Mutating a helical minibinder against a TetR/AcrR family regulator

The target was a TetR/AcrR family transcriptional regulator from Aneurinibacillus aneurinilyticus, possibly just one domain of it. Its site was a mostly helical surface of aliphatic and aromatic side chains, with a few charged and polar ones among them.

Target sequence: MRRQRIYQIRNTAAEIYLEKGMNMEMGDIARKAGLGRGTVYHYYNNKISLIEDLLIEAFEEAQKITMETLNTNESPLIRLEQYAKCQLGSWIKQPFVFILFKNLFQSKPIPIQNYDELLNNFQTHLYSPVT

Starting binder, 63 residues: MTENEKEDIQLQQIVARTVAEVKKKSGEMGKSLKLQKALRDITEFLLQPAVAALKKQRDAAQQ

Predicted starting complex, target first:
């Protein structure tokens, strides 16, 4: 129930964010998801906390995939192929996450509380090798 | 052509195949055209730095 509702809210937000960017509002998410505003606010205090939570989860998942595929002892071809395969699976399941990644890497500011820390952690750890 | 040059071409071929697969799968799942484009763009955006890191590690190990 909780994971299914979070998925519903996140996927709805991804579509609205693609169209409106930071002009998206929690009411837009509720209406498009077919939920009451109180239901959306039960999971996320505001749109910034929603974006921050999704970025943190995205960074953790991307780091996990990197460690499991890209940072192994296989040849570079095998490592990249496995990395791409696993990332593709993750991207298809949660496309909102990767719209946010695109915006981060194109230097479009997102006014989240820990933006610089999150970006720095992502850049430092996503491609750090395990040797 | 060197072995490193052959590998670099193959790494880029993996990126190209992944971008094509994202386009195909997101279209089959009925994702909007904007979302399909975003997925393709982020695929390239994530994979090119991974290629660069793999090449850097390889080149450093050969020194």
């Amino acid at each position: 129930m909780r994971r299914q509702r979070i998925y519903q809210i996140r996927n709805t937000a991804a579509e609205i964010y693609l169209e409106k960017g930071m002009n998206m509002e929690m009411g837009d998410i509720a209406r498009k998801a077919g939920l009451g505003r109180g239901t959306v606010y039960h999971y996320y205090n505001n749109k910034i906390s929603l974006i921050e939570d999704l970025l943190i989860e995205a960074f953790e998942e991307a780091q996990k995939i990197t460690m499991e595929t890209l940072n192994t002892n296989e040849s570079p071809l095998i490592r990249l192929e496995q990395y791409a395969k696993c990332q593709l699976g993750s991207w298809i399941k949660q496309p909102f996450v990767f719209i946010l990644f695109k915006n981060l890497f194109q230097s479009k500011p997102i006014p989240i509380q820990n933006y610089d820390e999150l970006l720095n952690n992502f850049q430092t750890h996503l491609y750090s090798p395990v040797t | 052509m060197t072995e490193n040059e052959k590998e670099d071409i193959q790494l880029q071929q993996i990126v190209a195949r992944t971008v094509a697969e994202v386009k195909k799968k997101s279209g089959e799942m009925g994702k909007s055209l904007k979302l399909q484009k975003a997925l393709r763009d982020i695929t390239e955006f994530l994979l090119q730095p991974a290629v660069a890191a793999l090449k850097k590690q390889r080149d450093a190990a050969q020194q």

The binder met the site with two helices. Each mutant was made from the running best and compared with it. All structures and outcomes here were computed, and none was measured in an experiment.

1. L11V/L54I ranked far lower than the starting design. Binder L11, in helix 1, had packed on target P76, L77 and L80, while binder L54, in helix 2, had covered target L70, P76, R79 and L80. Valine kept only L80, and isoleucine only P76 and L80. Both branch closer to the backbone than leucine, which probably cost them reach into this hydrophobic patch.

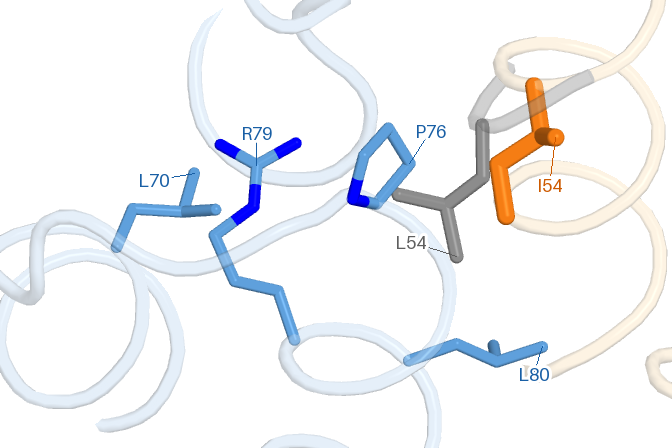
Binder L54I with target L70, P76, R79 and L80, showing the old side chain in gray, the new one in orange and target residues in blue. Dashes in these pictures mark polar contacts in a single prediction; a bond that most other predictions lack is treated as absent in the text.

2. E7R/K25F/L54N greatly reduced predicted binding. Binder E7 had rested on target P76 and L77, and binder K25 had grazed target I92. The mutant could not be placed reliably, so its contacts were unknown. Putting a polar asparagine into the greasy patch around target L80 was one plausible cause.

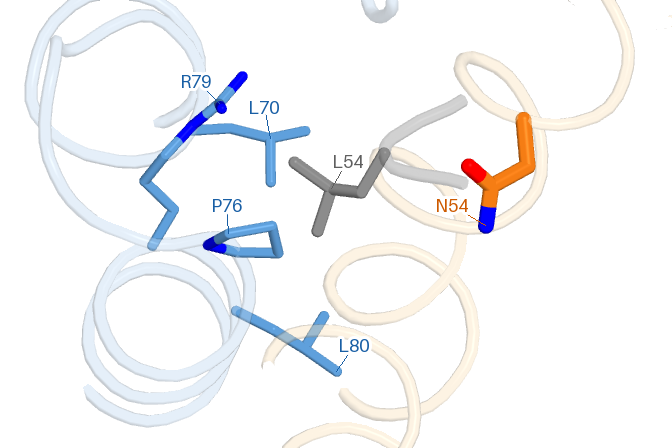
Binder L54N, overlaid on the earlier pose, with target L70, P76, R79 and L80.

3. R17E/T18L/A50S ranked far lower, with no dependable binding mode. Binder R17 had formed a salt bridge with target E81, which a glutamate would be expected to repel. Binder T18 had sat against target A84, and binder A50 against target L70, Y83 and Y127, so extra bulk at the former or polarity at the latter may also have mattered.

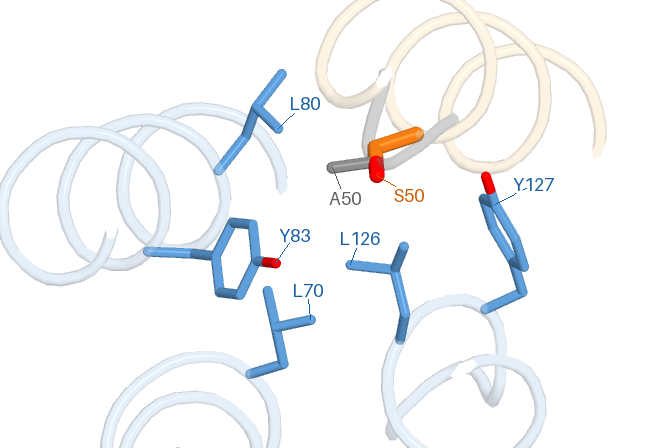
Binder A50S with target L70, L80, Y83 and Y127.

4. With E21L/I42L/L54H, predicted binding was sharply reduced. Binder E21 had touched target L88, and binder I42 had lain against target F98, F101 and K102. The new complex was too uncertain to interpret, although replacing binder L54 was again a suspect.

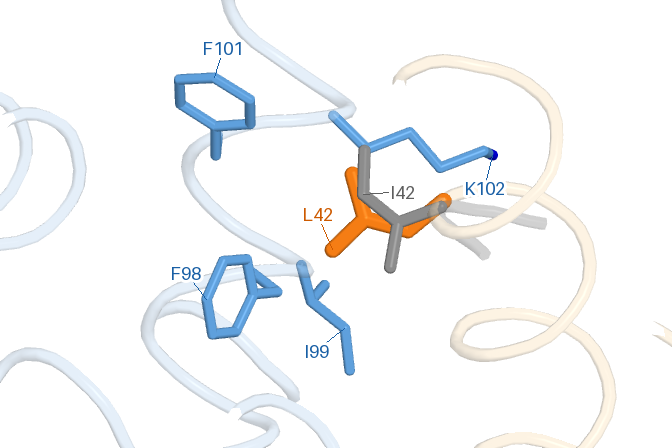
Binder I42L beside target F98, I99, F101 and K102.

5. K31R/F45G/P49M left predicted binding essentially unchanged, and the starting design remained the running best. Glycine gave up most of binder F45's contact with target F105, but binder M49 and L46 picked that residue up, possibly compensating. In the binder's loop, R31 only brushed the target, as the lysine had.

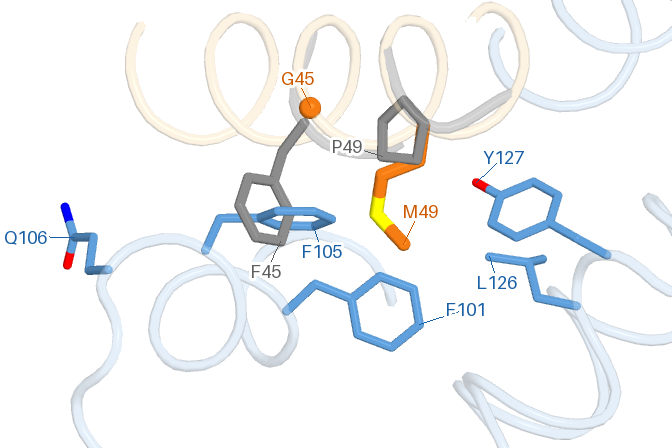
Binder P49M and F45G with target F101, F105, Q106 and Y127.

6. E7R/M29I/D41S ranked far below the running best, and no trustworthy pose emerged. Serine could not reproduce binder D41's salt bridge with target K102. The other mutations altered side chains that had packed on target P76, L77 and I92, so the loss could not be assigned to any one change.

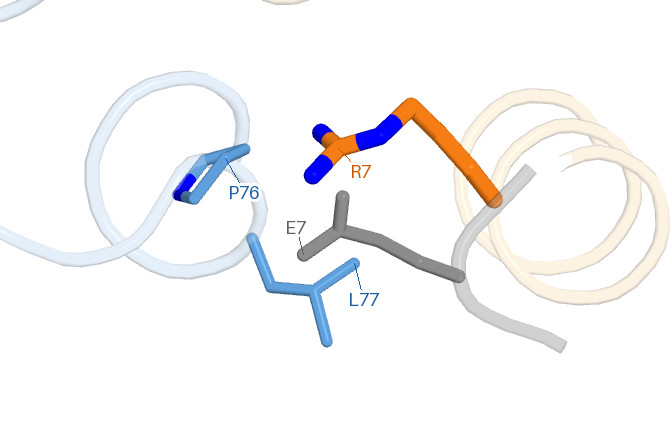
Binder E7R, superimposed on the earlier pose, with target P76 and L77.

7. A50F/L54I reduced predicted binding by a wide margin. Binder F50 kept the alanine's partners and added target L80 and V130, but binder I54 held only target P76, and binder E7 came off target P76 and L77. The large ring may have propped this end of the interface open, although L54I had also appeared in a much lower-ranking mutant without it.

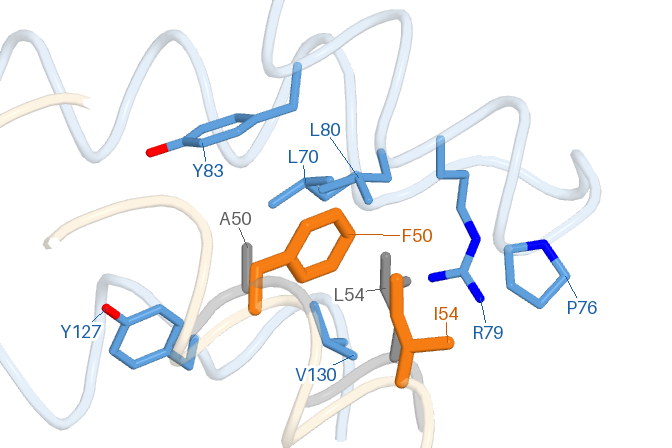
Binder A50F and L54I among target L70, P76, L80, Y83, Y127 and V130.

8. E7Q/K31Y/A38G ranked higher and became the running best. Where binder K31 had only skimmed target P95, Y31 packed on it and hydrogen-bonded to the backbone of target I92. Binder Q7 stayed on target P76 and L77, and binder G38 remained marginal. Elsewhere, binder L35 gained target F96, while binder I42 and L46 lost target F101. Anchoring of the loop by tyrosine, which offers both a flat ring and a hydroxyl, seemed the likeliest benefit, but it was not tested alone.

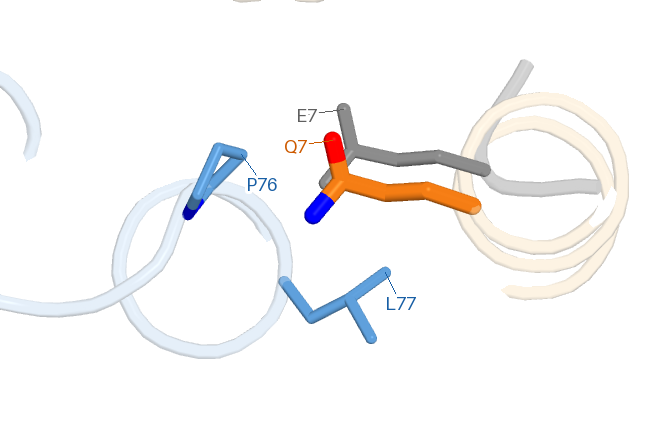
Binder E7Q next to target P76 and L77.

9. Predicted binding was greatly reduced by L11Y/K25G, which had no well-defined placement. Tyrosine may have been too large for binder L11's spot among target P76, L77 and L80. Glycine removed a side chain that by then packed on target L88 and I92, and it also tends to destabilize helices.

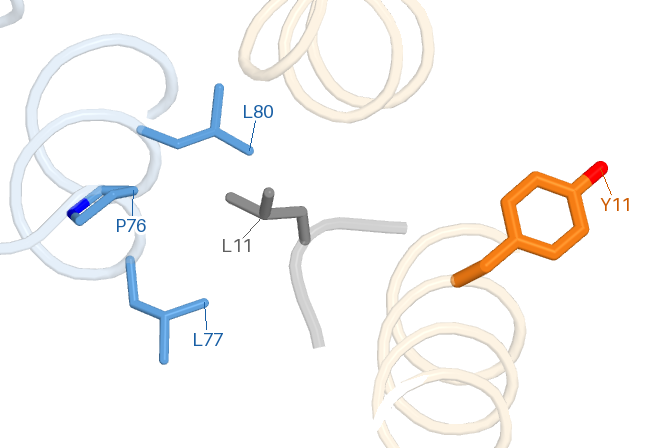
Binder L11Y, laid over the earlier pose, with target P76, L77 and L80.

10. T43L/V51S ranked much lower. Binder T43 had packed on target W91, whereas leucine only grazed W91 and target A84. Binder V51 had covered target L80, but serine made no lasting contact, and binder L54 also lost target R79. Poorer packing at both mutated positions of helix 2 probably contributed.

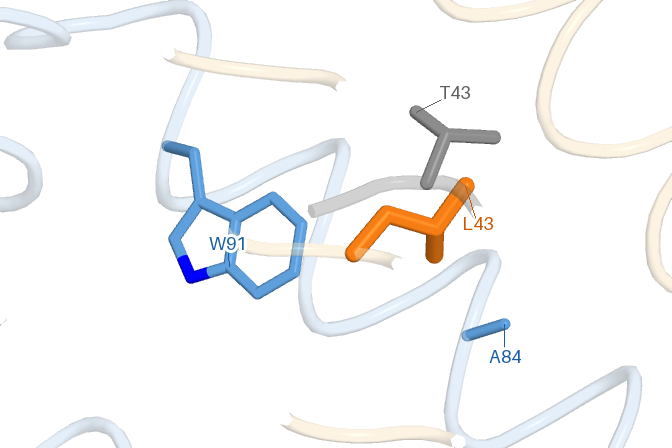
Binder T43L with target A84 and W91.

11. R40M/I42V/Q57D improved predicted binding, and all three mutations were carried forward. Binder V42 kept the isoleucine's contacts with target F98 and K102 and added W91 and I99, as though the smaller side chain let the helix settle closer. Binder D57 traded glutamine's hydrogen bonds to target R79 and the V130 backbone for a salt bridge with R79. Either change could have helped. Binder position 40 had no persistent contact before or after.

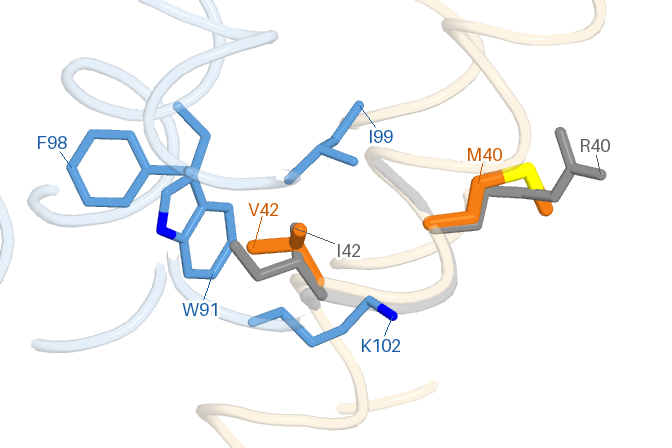
Binder I42V and R40M with target W91, F98, I99 and K102.

12. R17K/L46E ranked higher and took over as the running best. Binder K17 preserved the salt bridge with target E81. Binder E46 still packed on target W91 but lost the backbone hydrogen bond to target Y127. Elsewhere, binder A50 gained target L70 and binder F45 lost target F101. These contacts did not clearly explain the gain.

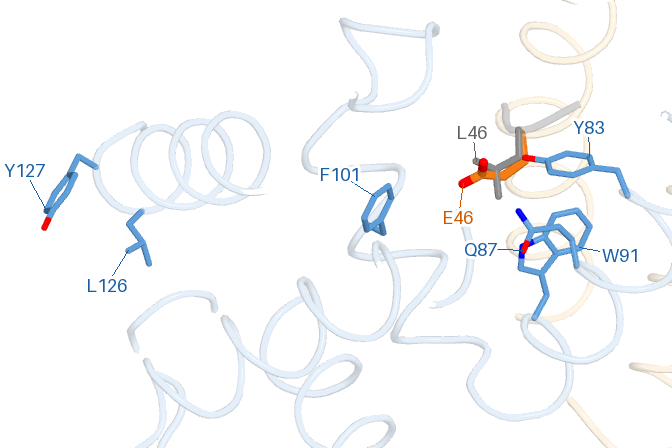
Binder L46E with target Y83, Q87, W91, F101 and Y127.

13. With E21Q/P49L/A50L, predicted binding was reduced. Binder L49 reached target F105 and Y127, binder L50 added target L80 and Y127, and binder E46 gained hydrogen bonds to target Y83, Q87 and W91. Against that, binder Q21 nearly left target L88, binder D41 lost target K102, and binder L54 lost target L70. The added bulk may have displaced existing packing.

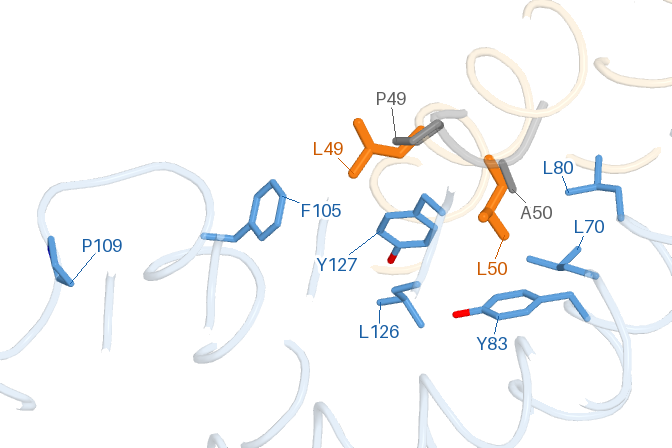
Binder A50L and P49L with target L70, L80, Y83, F105 and Y127.

14. L11A/L47S ranked far lower. Alanine barely reached target L77 and L80, and serine gave up binder L47's packing on target Y83, A84 and W91. Binder Q7 also slipped off target P76 and L77. Removing a leucine from each helix likely left much of the hydrophobic site poorly covered.

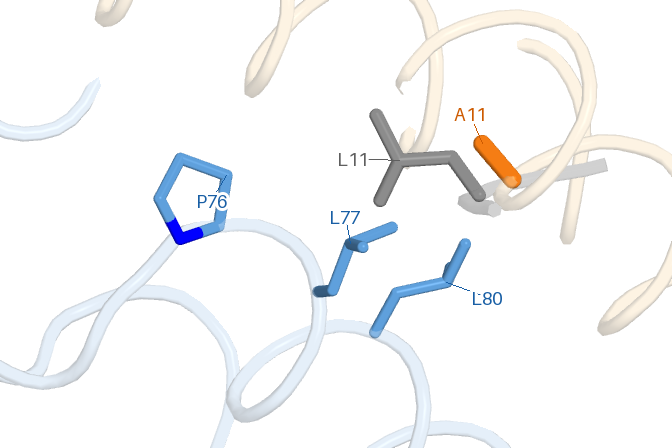
Binder L11A facing target P76, L77 and L80.

15. L11E/L35I/F45L reduced predicted binding. Each new side chain covered less than the old one: binder E11 retained only target L80, binder I35 only target F96, and binder L45 only target Q106. The hydrogen bond from binder Y31 also disappeared. New contacts, including a salt bridge from binder E46 to target K102, apparently did not make up for this.

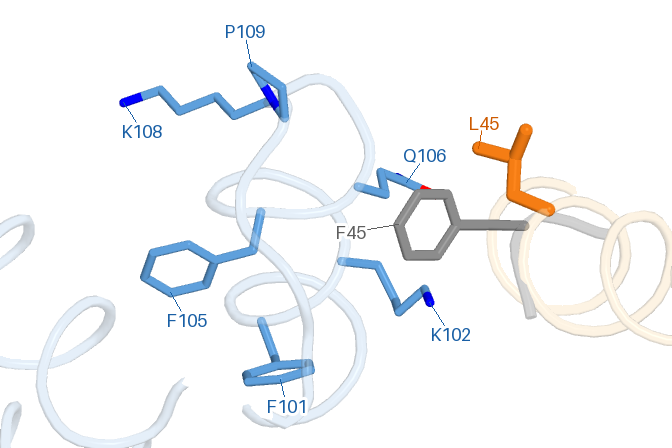
Binder F45L with target F101, K102, F105 and Q106.

16. E46Q/L47F/A50G ranked lower than the running best. Binder Q46 hydrogen-bonded to target Y83 and W91, and binder F47 added target L80 to the leucine's partners, but binder G50 lost the alanine's packing on target L70 and Y83. That missing methyl group and glycine's flexibility may have outweighed the gains, though the other mutations could have carried costs too.

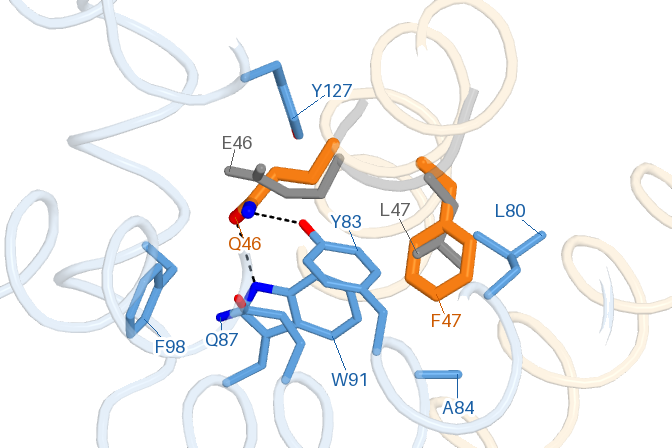
Binder E46Q and L47F with target L80, Y83, A84, W91 and Y127.

17. For K17R/V22L/F45H, predicted binding was strongly reduced. Binder R17 still paired with target E81, but binder L22 lost the valine's contact with target W91, and binder H45 kept target F105 while losing K102 and Q106. Binder M29, L39 and V42 also shed contacts, which suggested a shift across the middle of the interface.

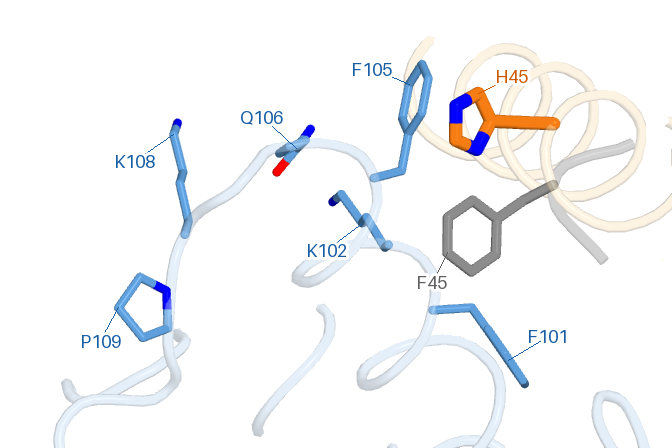
Binder F45H near target F101, K102, F105 and Q106.

18. V22I/L39W/V51I ranked far lower. The isoleucines kept the valines' partners, and binder W39 added target I92 and I99 to W91 and P95. However, binder Y31 lost its hydrogen bond, binder D41 lost target K102, and binder L47 lost target W91. All three mutations added volume, so crowding was a reasonable explanation.

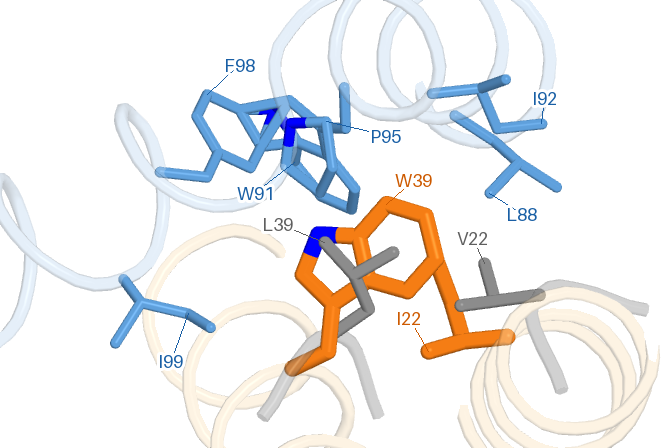
Binder L39W and V22I with target L88, W91, I92, P95 and I99.

The best design overall was mutant 12, which carried E7Q/R17K/K31Y/A38G/R40M/I42V/L46E/Q57D. It ranked far higher than the start, and its interface was predicted with confidence.

Final sequence: MTENEKQDIQLQQIVAKTVAEVKKKSGEMGYSLKLQKGLMDVTEFELQPAVAALKKDRDAAQQ

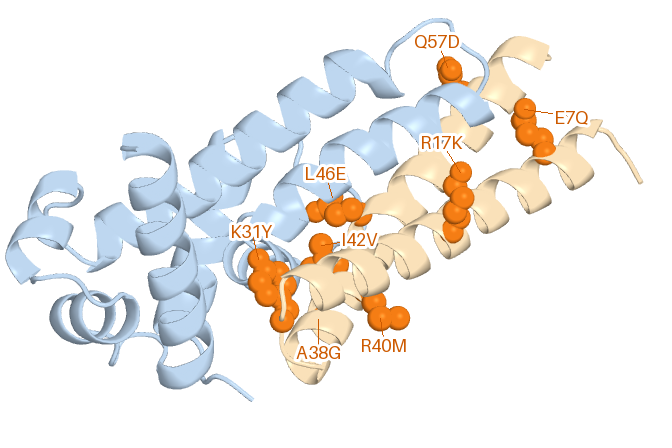
The whole final complex, with the target in pale blue, the binder in pale orange and side chains that differ from the start as orange spheres.

For this target, the predictions favored a closely fitted hydrophobic face. Binder L11 and L54 covered the patch around target P76 and L80, supported by binder I14 and V51, and every mutant that replaced either leucine ranked lower. Binder V22, L39, V42, T43 and L47 supplied modestly sized side chains around target W91. Alanine was preferred at binder position 50, against target L70 and Y83. Binder F45 covered target F105, and its loss was tolerated only in the mutant that also had methionine at binder position 49.

Around that face, the predictions favored a positive residue at binder position 17 opposite target E81, aspartate at binder position 57 opposite target R79, and tyrosine at binder position 31 reaching the backbone of target I92. Because mutations always came in groups, these individual preferences remained inferences. The things to avoid appeared to be small or polar replacements for binder L11, L47 and L54, arginine at binder position 7, and extra bulk at binder positions 22, 39 and 50, where new contacts tended to come with the loss of existing ones.